# Shaping a minibinder for a Mov34/MPN/PAD-1 family protein

The starting design is an 81-residue minibinder that rests its second and third helices against a Mov34/MPN/PAD-1 family protein from Xanthomonadaceae, at a site made mostly of loops.

Target sequence: MNDLLWEWSWPAVDGSVLVPASLLESLARYRQRAWNFERGGQLFIDPADPRGLVLSVATAPDGRDRAGWTWLELDPNRCKDEIRKYNSLGMRLIGHWHTHPQSVPRISTTDISSVGRFAQANAQFLENPLAVIVGQSPEPEGIQAWLFREGRPLLAQRRVMDTQS

Starting binder: MTEEEMDKFLEGGRQAAKGLFEEALAQGNYDFRLIGADFLDMSVTLFKMFFPDATKEDVDLFRDKMDAIIMELAQEAAAQQ

This is the structural model for those sequences.
């Protein structure tokens, strides 16, 4: 069954990311209440997927992560373990996700700094990280994506996938 | 770095953040998470500049405490919205 719901793309960037409904439902379970701390995880693609660059895995929050109301640091050891696990399954790290208490998420300089630190730790394998931010709104705009290119966040354009092709 | 240095820097940050939230309310800007997150990033940057010998543990402690202050102030601002 093809469960691709939408496509994220960037005008000056070749290629796009295909987003399954099941992945979005998984992220929605972690939505942050107004005064709770941020939660997050890593994102992986399966390069062997014949449909294209499909966002296949969003890893769950882990109790070893450190977080506040406006910031999140994923535990480096769980990140390394996840990368090893999913690489062994033929998958590749593409980025990270985390939550905001905003209805429609907006990226902050704390977010940019955090993605930058994580990207530097993975610079050999992850030149242009994808950042997915989950807000409180259940509408499509409540989950937004940024592609970091040369350290700058580019907001994705969303296109709803045609259920008939 | 000493506890007194940390407390003094945190109190300066509290007063600056309070001013930012008061100004935001006056201007009808209610995106408190964005205001707070941007302020935290600047605060951590300034902390490292003022205390270049600060350890990672010092910076982590500052981030934790400053974020808690920011959240408290955001809650107060939201109550006035």
């Amino acid at each position: 069954m093809n469960d691709l719901l939408w496509e994220w793309s960037w005008p000056a960037v070749d290629g796009s990311v295909l987003v399954p409904a099941s992945l979005l439902e998984s992220l929605a379970r972690y939505r942050q209440r107004a005064w709770n701390f941020e939660r997050g995880g890593q994102l992986f693609i399966d390069p062997a997927d014949p449909r294209g660059l499909v966002l296949s895995v969003a890893t769950a929050p882990d109790g070893r992560d450190r977080a506040g109301w406006t910031w999140l640091e994923l535990d480096p050891n769980r990140c390394k373990d996840e990368i090893r696990k999913y690489n062994s399954l033929g998958m590749r790290l593409i980025g990270h996700w985390h939550t905001h208490p905003q209805s429609v998420p907006r990226i902050s300089t704390t977010d940019i700094s955090s993605v930058g630190r994580f990207a530097q730790a993975n610079a050999q394998f992850l030149e242009n990280p994808l950042a997915v931010i989950v807000g409180q709104s259940p509408e499509p705009e409540g989950i937004q994506a940024w592609l970091f290119r040369e350290g700058r966040p580019l907001l994705a354009q969303r296109r709803v996938m045609d259920t008939q092709s | 770095m000493t506890e007194e240095e940390m407390d003094k820097f945190l109190e300066g940050g509290r007063q600056a953040a309070k001013g930012l939230f008061e100004e935001a309310l006056a201007q009808g800007n209610y995106d408190f998470r964005l205001i707070g997150a941007d302020f935290l990033d600047m605060s951590v940057t300034l902390f490292k500049m003022f205390f270049p010998d600060a350890t990672k543990e010092d910076v982590d402690l500052f981030r934790d405490k400053m974020d808690a202050i920011i959240m408290e102030l955001a809650q107060e601002a939201a109550a006035q919205q």

From helix 2, binder Arg33 reaches the target's Glu38 and Asp111, while binder Asp38 and Asp41 hydrogen-bond to target Thr109. Helix 3 runs along the target's Trp35, Trp69 and Trp71. Every structure and effect on binding described here is predicted, not measured.

Each mutant carries substitutions in the parent sequence, meaning the best binder so far.

## The tryptophan face and its polar neighbors

What is the verdict on p.Phe32Asn/p.Arg63Phe/p.Ala74Arg: tighter, looser or the same binding? Far looser, by prediction. In the parent, Phe32 grazes target Trp69, Arg63 pairs with target Glu73, and Ala74 sits against target Trp35 and Trp69. The mutant cannot be placed reliably, and no single substitution can be blamed.

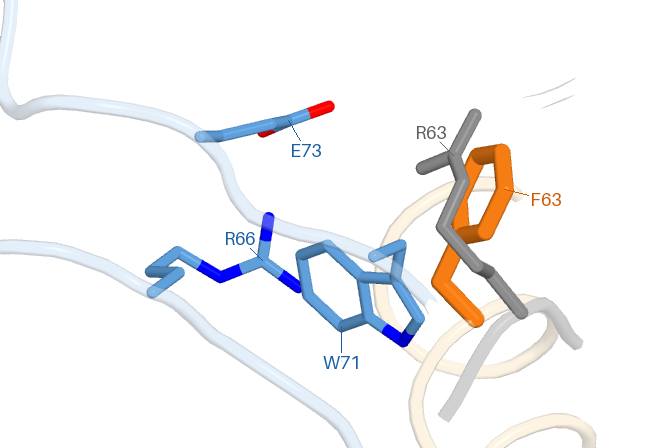
The p.Arg63Phe substitution is overlaid on the parent's pose, with the old side chain gray, the new one orange, and target Arg66, Trp71 and Glu73 blue. Throughout, dashed lines are the polar contacts of just the one model drawn; the text follows the consensus of the predictions, so the two can differ.

Does p.Ala74Glu disrupt association with the target? Yes, predicted association is severely disrupted, leaving no dependable binding mode. The small alanine fits against two target tryptophans, where a larger, charged side chain probably lacks both room and water.

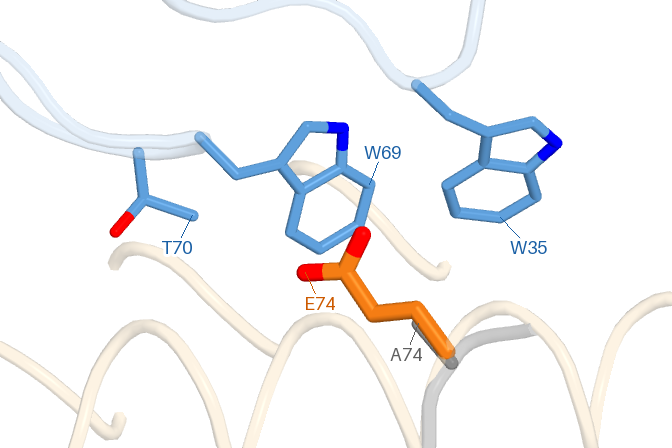
Here p.Ala74Glu is overlaid on the parent's pose beside target Trp35, Trp69 and Thr70.

Would one expect p.Arg33Lys/p.Met71Lys/p.Gln75Lys to bind less well than the parent sequence? Yes, much weaker binding is expected. Binder Arg33 supplies salt bridges and hydrogen bonds, while Met71 and Gln75 lean on target Trp35. With no trustworthy structure for the mutant, the contacts cannot say which loss matters.

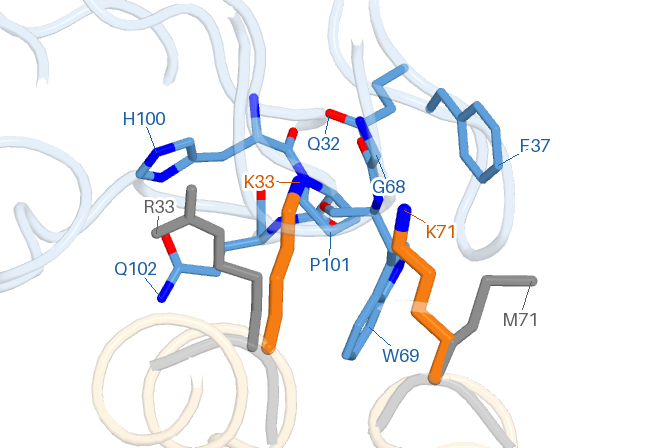
Both p.Arg33Lys and p.Met71Lys are overlaid on the parent's pose near target Phe37, Trp69 and His100.

Is binding tighter, looser or the same with p.Asp67Ser? Much looser in the model, with no clear placement. Binder Asp67 hydrogen-bonds to the target backbone at Trp69 and Thr70, and to that threonine's side chain. Serine is probably too short to reproduce this network.

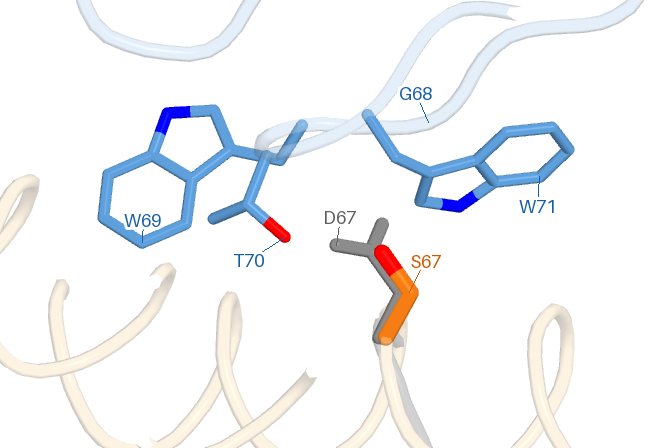
The parent's pose carries p.Asp67Ser beside target Gly68, Trp69, Thr70 and Trp71.

Does p.Asp38Lys/p.Asp41His/p.Asp67Trp disrupt association? Yes, severe disruption is predicted, and no convincing complex forms. All three binder aspartates make hydrogen bonds, the first two to target Thr109 and the third to target Thr70. Two polar anchors may be lost together.

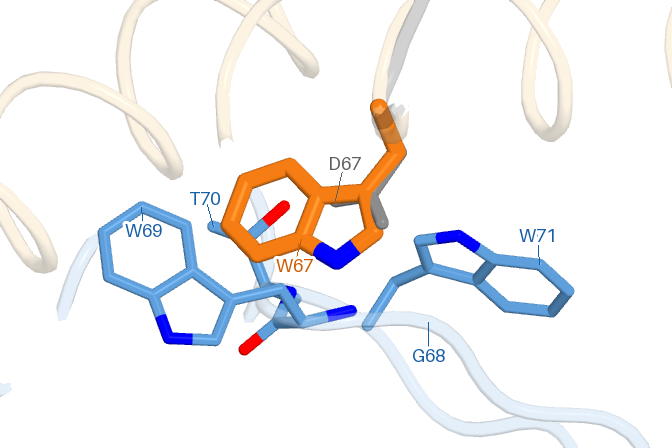
The p.Asp67Trp substitution is superimposed on the parent's pose by target Gly68 through Trp71.

Should one anticipate weaker binding from p.Asp41Leu/p.Asp64Ile/p.Gln75Val? Yes, far weaker binding is predicted. Binder Leu41 still touches the target's Thr109, Thr110 and Ser113, but the hydrogen bonds to them disappear. Binder Ile64 gives up a salt bridge to target Arg66, while Val75 stays against target Trp35. The lost polar contacts are a plausible cause.

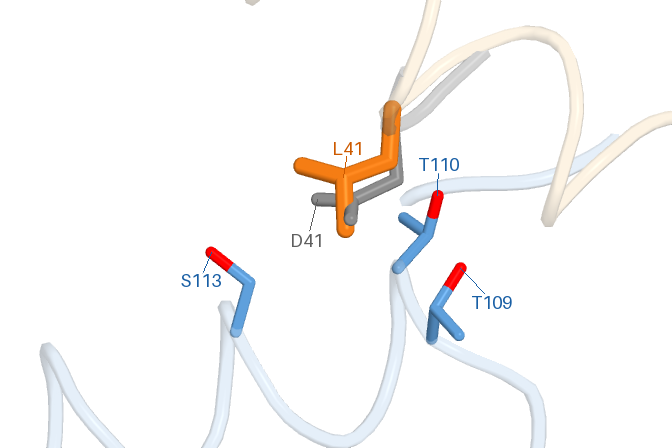
The p.Asp41Leu substitution appears with target Thr109, Thr110 and Ser113.

What is the verdict on p.Ala26Lys/p.Met71Leu/p.Gln75Lys? Tighter binding is predicted, and this mutant becomes the parent sequence. Binder position 26 makes no lasting target contact before or after. Like their predecessors, Leu71 meets target Trp35 and Trp69, and Lys75 meets target Trp35. Elsewhere, binder Lys56 gains a salt bridge to target Glu73, and binder Ala74 leaves target Trp35. These small shifts do not single out one substitution.

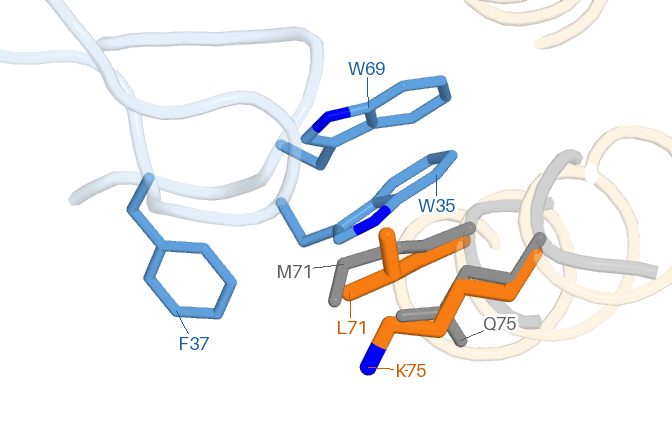
Target Trp35, Phe37 and Trp69 are drawn with p.Met71Leu and p.Gln75Lys.

Does p.Arg63Tyr disrupt association? Yes, modelled association suffers badly, and the binder's position becomes uncertain. Binder Arg63 lies on target Trp71, close to the like charges of target Arg66 and Arg117. Removing that repulsion might seem helpful, but a rigid ring may fit poorly where a flexible chain lies.

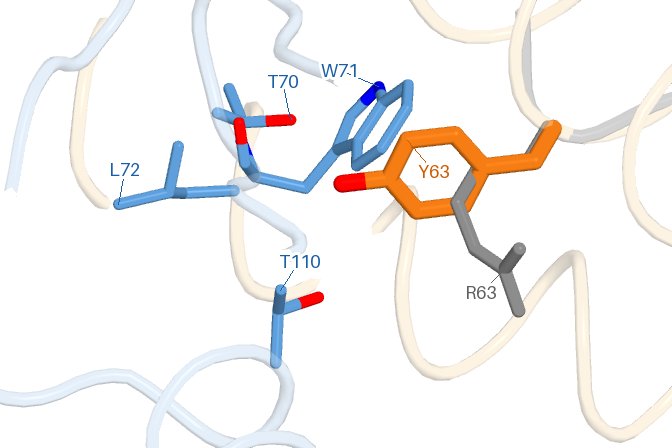
Here p.Arg63Tyr is overlaid on the parent's pose near target Thr70, Trp71 and Thr110.

## The pocket at target His100

Would one expect p.Arg33Phe to bind less well? No, better binding is expected, and the substitution is carried forward. Binder Phe33 gives up arginine's salt bridges and hydrogen bonds but stays nestled against the target's Trp69, Thr70, His100, Pro101 and Gln102. Binder Leu34 also gains contact with target Arg106. A ring may fill this pocket without the cost of burying a charge.

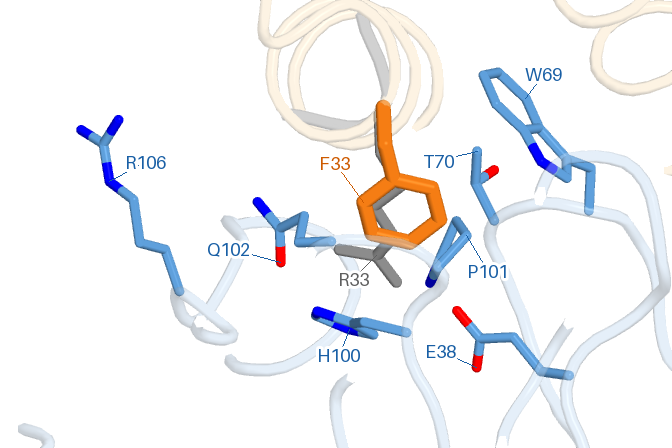
The p.Arg33Phe substitution is shown among target Glu38, Trp69, His100 and Gln102.

## Along helix 3

Is binding tighter, looser or the same with p.Asp64Ile? About the same, as computed, so the parent sequence stays. A salt bridge to target Arg66 is traded for nonpolar contact with target Trp71, and the two perhaps balance.

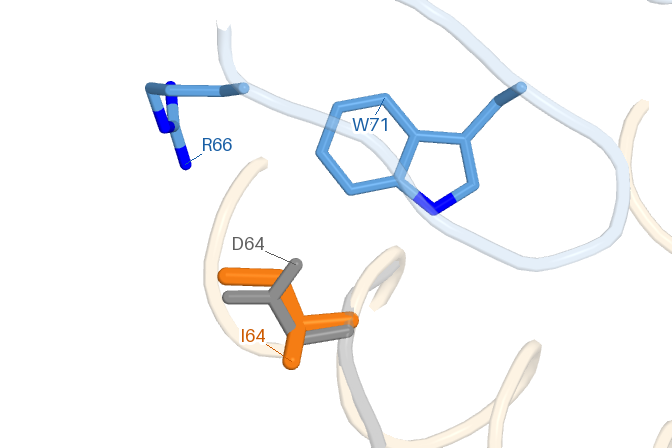
Target Arg66 and Trp71 accompany p.Asp64Ile.

Does p.Leu71Lys disrupt association? No, predicted association is essentially unaffected, and leucine is retained. Lysine keeps the contacts with target Trp35 and Trp69, presumably through its hydrocarbon stem. It adds a hydrogen bond to the target's Trp35 backbone without evident benefit.

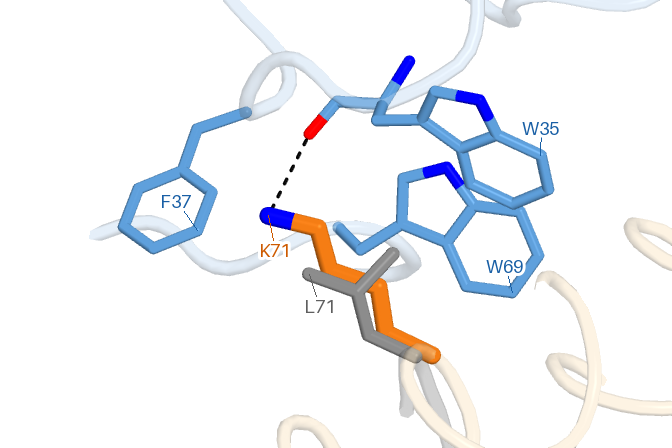
The p.Leu71Lys substitution appears beside target Trp35, Phe37 and Trp69.

Should one anticipate weaker binding from p.Arg63Ile/p.Asp64Phe/p.Ala74Met? Yes, much weaker binding is predicted, with no reliable docking. The parent residues touch the target's Trp71, Arg66 and Trp69, respectively. Crowding at binder position 74 would fit the glutamate result, though any of the three could contribute.

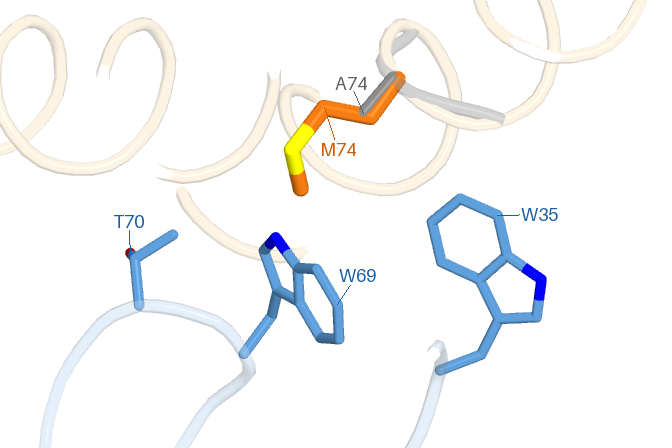
Target Trp35, Trp69 and Thr70 are shown with p.Ala74Met.

## Helix 2 and the surrounding target loops

What is the verdict on p.Leu40Asn? Predicted binding is far looser. Binder Leu40 rests on target Trp71, whereas asparagine finds no steady partner. The backbone hydrogen bond from binder Asp41 to target Thr110 also goes, as does the packing of binder Asp60 against target Arg66. Leucine therefore seems to help seat the wider interface.

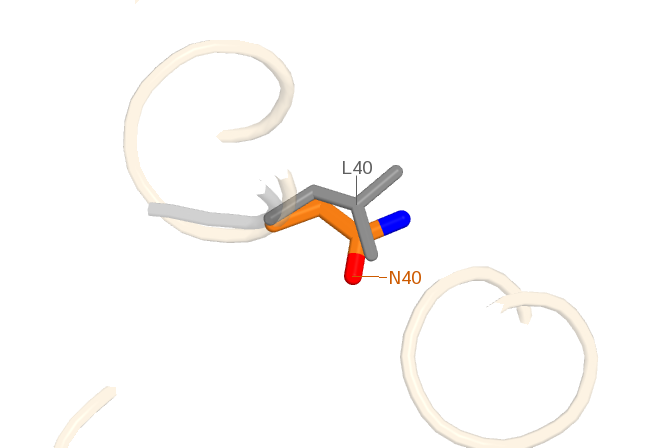
The p.Leu40Asn site is shown with the parent overlaid on the mutant's pose.

Does p.Leu34Phe/p.Arg63Ile/p.Ala78Lys disrupt association? Yes, computed association is weaker. Each position keeps its packing partners: 34 with target Arg106 and Ser108, 63 with target Trp71, and 78 with target Trp35. The contacts do not explain the decline.

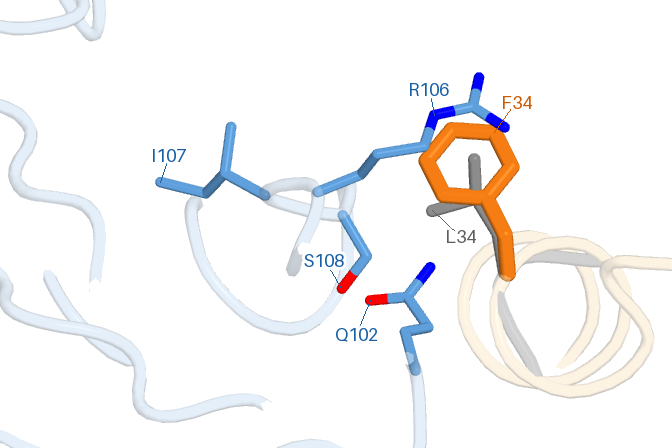
The p.Leu34Phe substitution is drawn with target Gln102, Arg106, Ile107 and Ser108.

Would one expect p.Phe33His to bind less well? No, comparable binding is expected, and phenylalanine stays. Histidine loses contact with target Gln102 but keeps the other packing and hydrogen-bonds to the target's Glu38 and Trp69 backbone. A flat ring may matter more here than polarity.

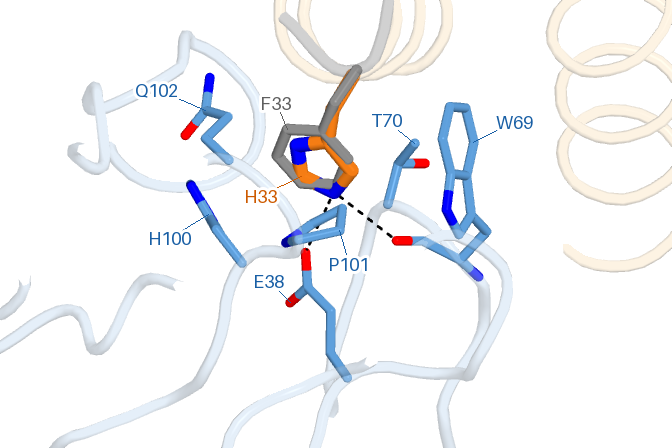
Target Glu38, Trp69, His100 and Gln102 are drawn around p.Phe33His.

Is binding tighter, looser or the same with p.Leu34Ile? Much the same in the model, so leucine remains. Both isomers lie against target Arg106 and Ser108, suggesting that either branching pattern fits.

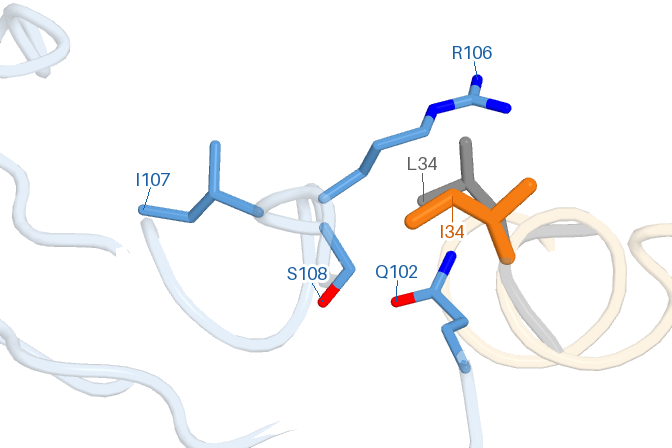
The p.Leu34Ile substitution appears near target Gln102, Arg106, Ile107 and Ser108.

Does p.Asp67Trp alone disrupt association? Yes, predicted association is greatly weakened, with no credible bound arrangement. Like serine, tryptophan lacks the carboxylate that grips the target loop at Trp69 and Thr70, and its bulk may also clash.

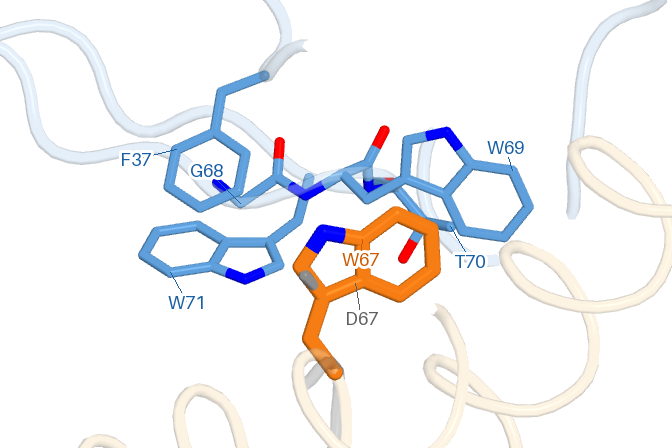
Here p.Asp67Trp is overlaid on the parent's pose near target Phe37 and Gly68 through Trp71.

## The whole interface

The best design carries p.Ala26Lys/p.Arg33Phe/p.Met71Leu/p.Gln75Lys. Its interface is modelled with confidence, and it is predicted to bind far better than the starting design.

Final binder: MTEEEMDKFLEGGRQAAKGLFEEALKQGNYDFFLIGADFLDMSVTLFKMFFPDATKEDVDLFRDKMDAIILELAKEAAAQQ

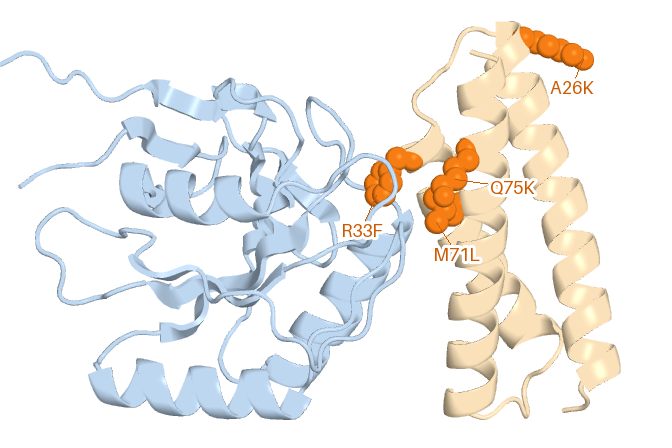
The final complex shows the target in pale blue and the binder in pale orange, with substituted side chains as orange spheres.

The predictions favor a ring, phenylalanine or histidine, at binder position 33, Leu40 against target Trp71, and Asp67 bonded to the loop at target Trp69 and Thr70. They also favor keeping binder Arg63 and a small residue at 74. Binder Asp38 and Asp41 appear worth preserving for their hydrogen bonds, although they are changed only in combinations.

There is latitude at binder positions 34 (leucine or isoleucine), 64 (aspartate or isoleucine) and 71 (leucine or lysine), while Lys26 and Lys75 are supported only as a group with Leu71. The predictions argue against serine or tryptophan at 67, tyrosine at 63, and polar or charged replacements for Leu40 and Ala74, where the binder meets the target's tryptophans.